# Side-chain swaps in a minibinder for a bacterial phosphoesterase

The target is a bacterial phosphoesterase, or possibly one domain of it.

Target sequence: MLLGIISDTHLGPPIGAGLPDWIGEAFAGVDLILHAGDIESDGLLLELEAIAPVQAVRGNCDVDLPALPITRAIPVPGYGLILMAHRPDDALRSLMTGVRGIIHGHTHRAEFRTHTTPWVLNPGSPTKPRGGGKPSVALLTVIGEEVQAAFRFRPGSADE

Starting binder, 63 residues: DEYEELKEALVELARREGIDPEDYRRDLSVDELALRLAAMINMYGDDTEEFREVLERYRRRNR

The site combines a hydrophobic patch (target P88, L92, L95, I102, P118 and V120) with a stretch from R113 to T117 that offers backbone hydrogen bonds. The starting binder meets it mainly through helix 2, with help from helix 3 and a loop.

All structures and binding outcomes here come from a structure prediction model, not from measurement. Each mutant is made from, and compared with, the best design so far, called the template.

## R to L at position 36, A to G at 38, M to F at 43

Computed binding goes up with these helix 2 swaps, and the mutant becomes the template. Binder L36 reaches target L92 as well as L95, which R36 already touched. F43 keeps the packing of M43 and adds target A91 and V120, while G38 only grazes T116, where A38 packed and hydrogen-bonded. Fuller hydrophobic coverage plausibly outweighs that loss and some lost bonds from binder N42, though no swap can be credited alone.

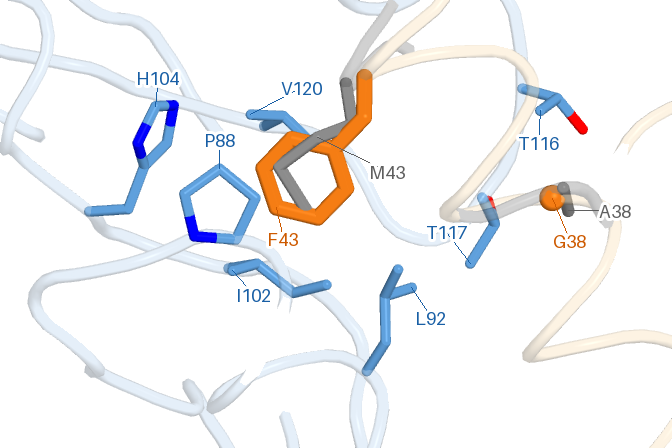
M to F at position 43 and A to G at 38 near target L92, I102 and T116, with old side chains gray, new ones orange and target residues blue. Each close-up shows one of several predicted models, with close polar atoms joined by dashes; the text goes by what most predictions agree on, which may be fewer bonds.

## I to S at position 41, N to Q at 42

Swapping these helix 2 neighbours sends computed binding far down, with no reliable pose. In the template, I41 rests on target T116, and N42 hydrogen-bonds to the backbone of target H115, T116 and P118. Q keeps the amide but is longer, so it may overshoot those partners, while S offers less packing surface than I.

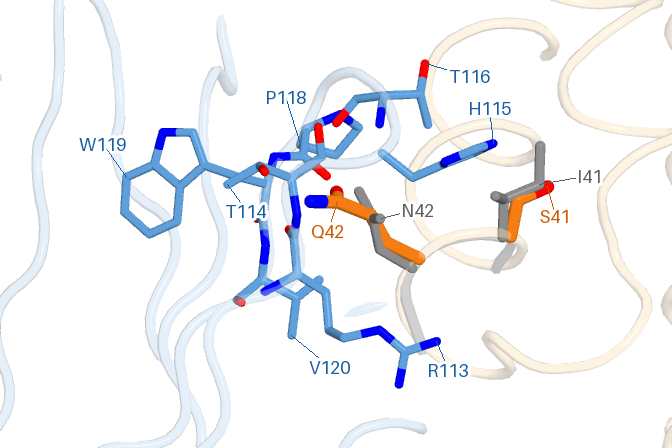
N to Q at position 42 and I to S at 41, laid onto the template's pose by target H115, T116 and P118.

## A to I at position 39, R to L at 59

Computed binding drops steeply, and the mutant cannot be placed with confidence. Template A39 sits against target P118, where a branched side chain may not fit. In helix 3, an L side chain cannot reproduce the hydrogen bonds from R59 to target T116 and T117.

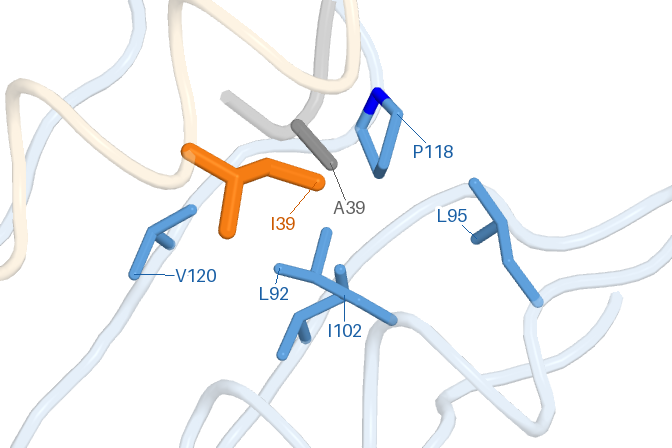
A to I at position 39, among target L95, I102 and P118.

## A to D at position 39, N to H at 42

This pair takes computed binding far down and leaves the pose uncertain. D would put a charge beside target P118, and H would replace the backbone-bonding amide of binder N42 with a ring. Either could be responsible.

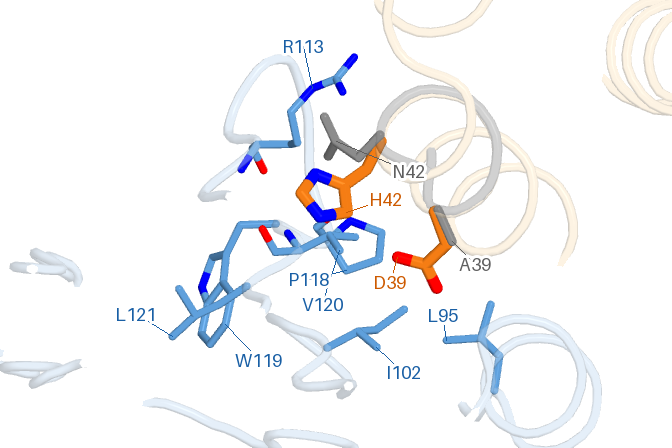
N to H at position 42 and A to D at 39, overlaid on the template's pose near target I102, P118 and V120.

## R to M at position 25, G to P at 45

With these loop swaps computed binding goes up, and both carry forward. Binder P45 packs against target R113, which G45 only brushed, although binder F43 loses target A91. Position 25 has no lasting target contact before or after. P may help by adding surface and stiffening the loop, but it is not tested alone.

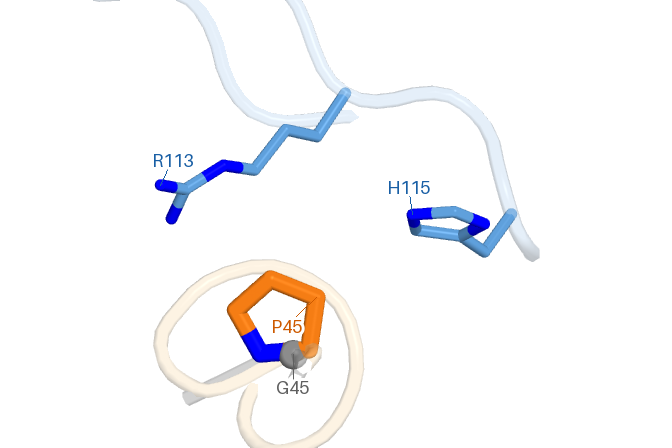
G to P at position 45, beside target R113 and H115.

## F to Y at position 43, Y to I at 44

Computed binding falls sharply, and no dependable pose emerges. Template F43 nestles among target P88, L92, I102, H104 and V120, where an added hydroxyl could be costly to bury. Binder Y44, in the following loop, only skims P88, but its replacement may matter too.

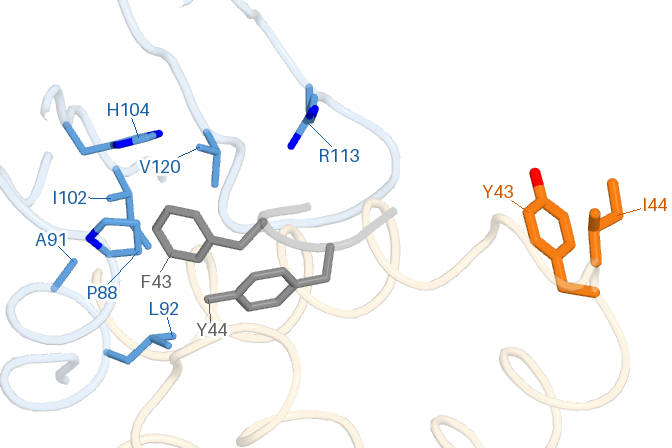
F to Y at position 43 and Y to I at 44, placed on the template's pose by target P88, I102 and H104.

## L to V at position 36, A to M at 39

These helix 2 swaps lower computed binding greatly. V36 still touches target L92 and L95, but M39 trades P118 for P88, A91, L92, L95 and I102. Binder M40 and F43 lose L92, and D23 loses its salt bridge to target R93. The long side chain seems to displace its neighbours, so a residue can touch more of the target while the design suffers.

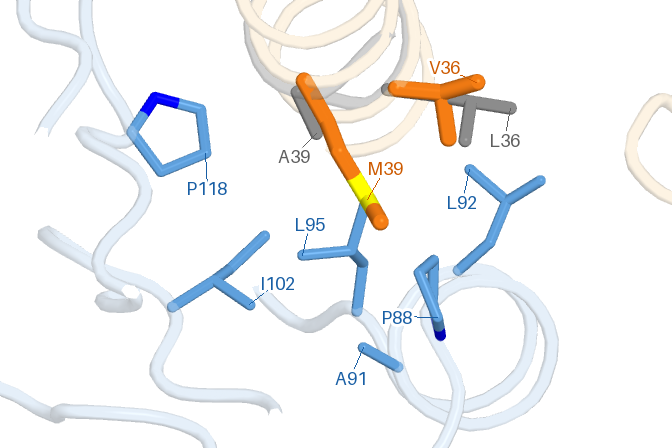
A to M at position 39 and L to V at 36, with target L92, L95 and P118.

## N to F at position 42, R to T at 59

Computed binding goes far down, without a trustworthy pose. F has no side-chain groups to replace the hydrogen bonds of binder N42, and T is probably too short to reach the target T117 backbone as R59 does.

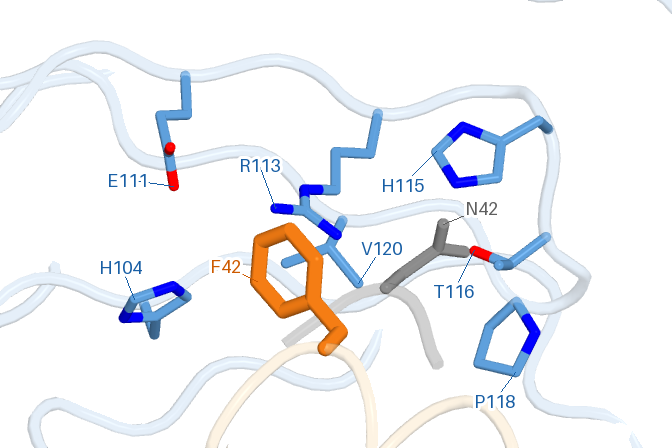
N to F at position 42, near target R113, H115, T116 and P118.

## L to K at position 36, I to N at 41, P to W at 45

The result is a large fall in computed binding and an unresolved pose. In the template, L36 covers target L92 and L95, I41 meets T116, and P45 meets R113. The swaps bring charge, polarity and bulk to those respective contacts, and any of them might disrupt packing.

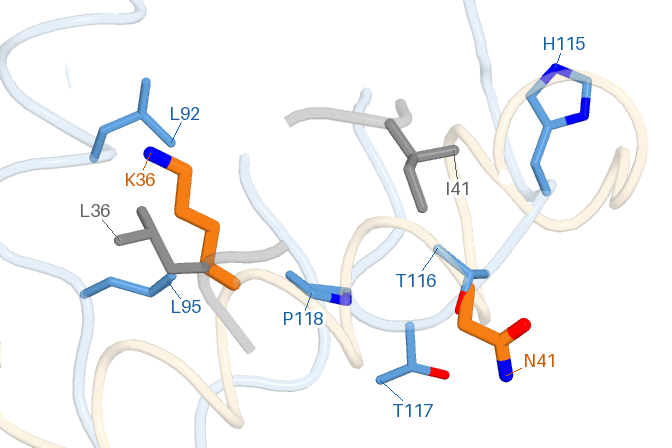
L to K at position 36 and I to N at 41, laid onto the template's pose beside target L92, L95 and T116.

## Y to L at position 24, P to Y at 45

Changing these loop residues drives computed binding far down, and the binder's placement is unclear. Template Y24 lies against target L92 and R93, which L may cover less well. Y at 45 removes the rigid ring that meets target R113, possibly loosening the loop.

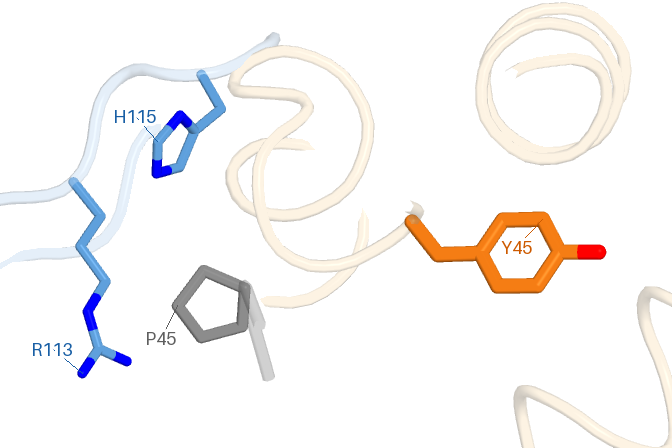
P to Y at position 45, overlaid on the template's pose near target R113 and H115.

## D to F at position 23, A to E at 39, L to N at 55

Computed binding plunges, leaving no credible pose. F cannot form the salt bridge from binder D23 to target R93, and N makes the helix 3 contact with target T116 polar. E would bring both size and charge against target P118, a likely but unisolated cause.

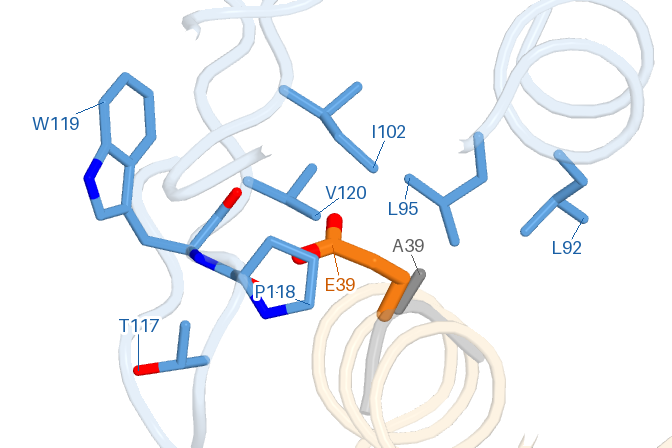
A to E at position 39, set on the template's pose among target L95, I102 and P118.

## A to F at position 14, I to M at 19

Computed binding rises, making this mutant the template. F14 in helix 1, like A14, has no persistent target contact. In the loop, M19 newly grazes target D89 and L92, while binder D23 loses its salt bridge to R93. These contacts do not explain the gain.

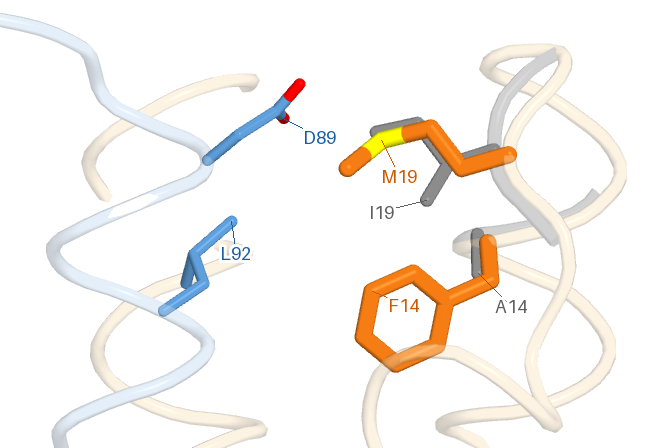
I to M at position 19 and A to F at 14, with target D89 and L92.

## L to R at position 35, N to I at 42

With these helix 2 swaps, computed binding goes down steeply and the pose is in doubt. R would bring charge to target L95, M96 and P118, where L35 packs. I is close to N in size but lacks its amide, suggesting again that position 42 needs side-chain hydrogen bonds.

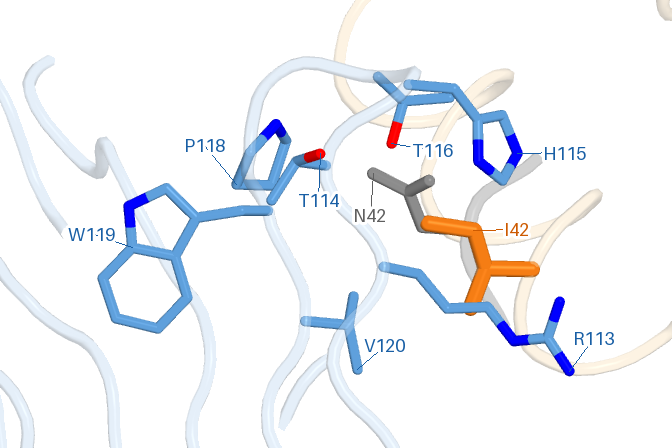
N to I at position 42, beside target H115, T116 and P118.

## I to L at position 41, P to V at 45

Computed binding goes down. L41 keeps the contact with target T116. V45 replaces packing against target R113 with a backbone hydrogen bond, and binder D46 gains a salt bridge there. However, binder N42 and F43 lose their backbone bonds to R113, and L35 leaves target L95, suggesting that helix 2 is seated less well.

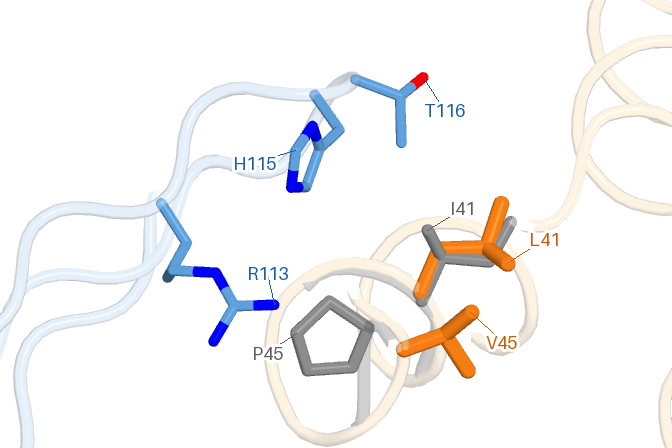
I to L at position 41 and P to V at 45, with target R113, H115 and T116.

## Y to F at position 24, F to I at 43

Computed binding holds about level, so the template stays. F24 loses the hydrogen bond to target D89 but keeps the packing of Y24. I43 gives up target I102 and H104 while retaining P88, L92, V120 and the backbone bond to R113. Neither the hydroxyl at 24 nor the ring at 43 appears essential.

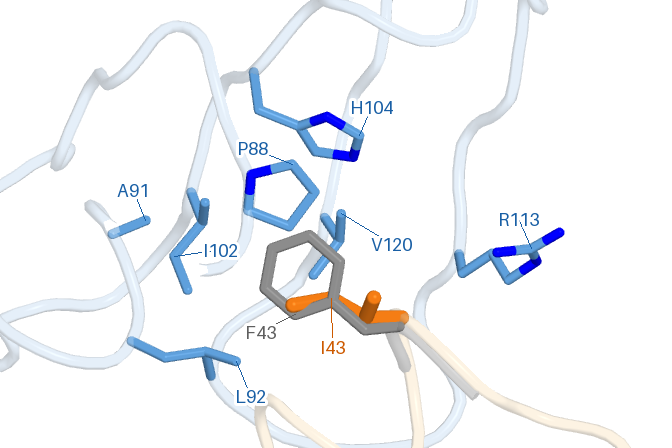
F to I at position 43, among target P88, L92, I102 and V120.

## D to Q at position 23, L to I at 36, F to Y at 43

Together these swaps bring computed binding far down. Q23 hydrogen-bonds to target R93, which D23 hardly reaches, but I36 loses L92 and Y43 loses I102. Binder L35 also comes away from target L95, M96 and P118. A new polar bond seems a poor trade for this widespread loss of hydrophobic packing.

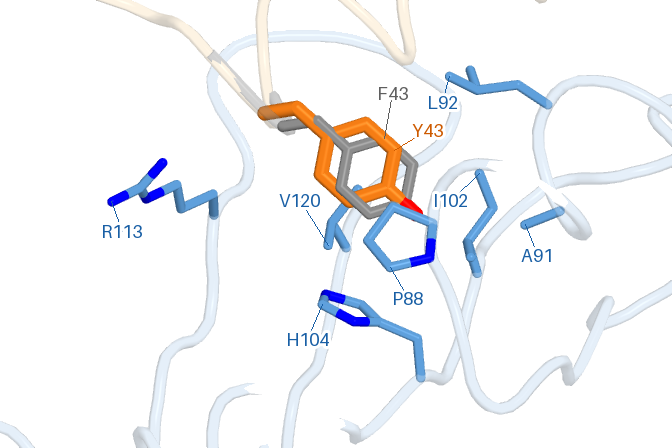
F to Y at position 43, near target L92, I102 and H104.

## L to P at position 36, L to I at 55

Computed binding declines. P36 keeps target L95 but loses L92, as does binder Y24, and I55 only brushes target T116, where L55 packed. P may also strain helix 2, since it lacks a backbone NH. The salt bridge from binder D23 to target R93 returns without rescuing the mutant.

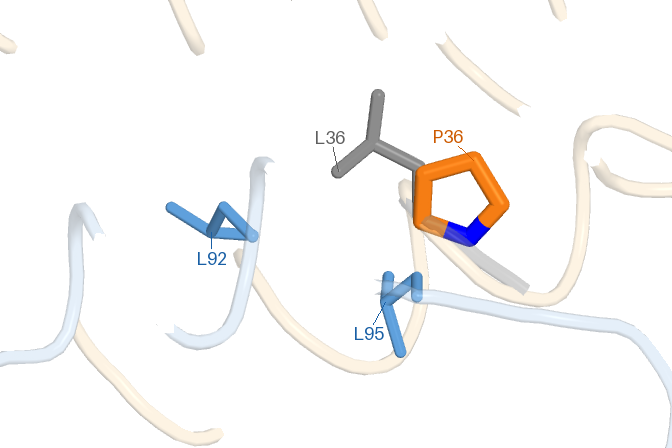
L to P at position 36, beside target L92 and L95.

## D to E at position 20, R to D at 26, L to A at 35

Computed binding is essentially unchanged, and the swaps are not kept. Loop positions 20 and 26 make no sustained target contact in either form. A35 retains target L95 while losing M96 and P118, so the longer reach of L35 appears dispensable.

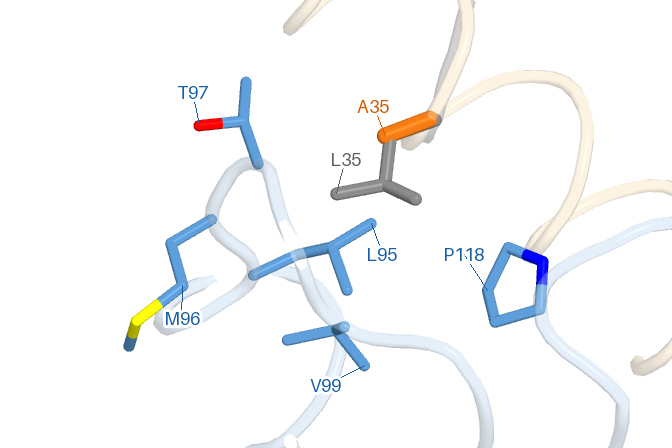
L to A at position 35, with target L95, M96 and P118.

## The final template and what the predictions favor

The best design carries R to L at position 36, A to G at 38, M to F at 43, R to M at 25, G to P at 45, A to F at 14 and I to M at 19. Its computed binding is far above that of the start, and its interface is predicted with confidence.

Final sequence: DEYEELKEALVELFRREGMDPEDYMRDLSVDELALLLGAMINFYPDDTEEFREVLERYRRRNR

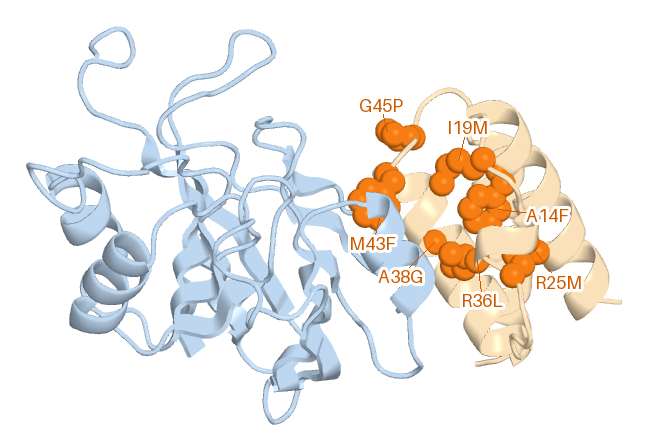
The whole final complex, with the target pale blue, the binder pale orange and side chains that differ from the start as orange spheres.

The predictions favor a helix that covers the target's hydrophobic patch while hydrogen-bonding to the adjacent backbone. Because every mutant combines swaps, preferences at single positions are inferences. The most consistent are N at binder position 42, bonding to target H115, T116 and P118, and a small A at 39, against P118. Every mutant with Q, H, F or I at 42, or with I, D, M or E at 39, does far worse.

Binder position 43 suits a nonpolar F or I against target P88, L92 and V120, and position 36 suits an L spanning L92 and L95. The best design also sets P45 against target R113, I41 and L55 against T116, and R59 on the T117 backbone. There is some freedom at binder position 24 (Y or F) and 35 (L or A), and the salt bridge to target R93 seems optional. The predictions argue against bulk or charge at 39, replacing N42, Y at 43, P at 36, and charged side chains facing the hydrophobic patch.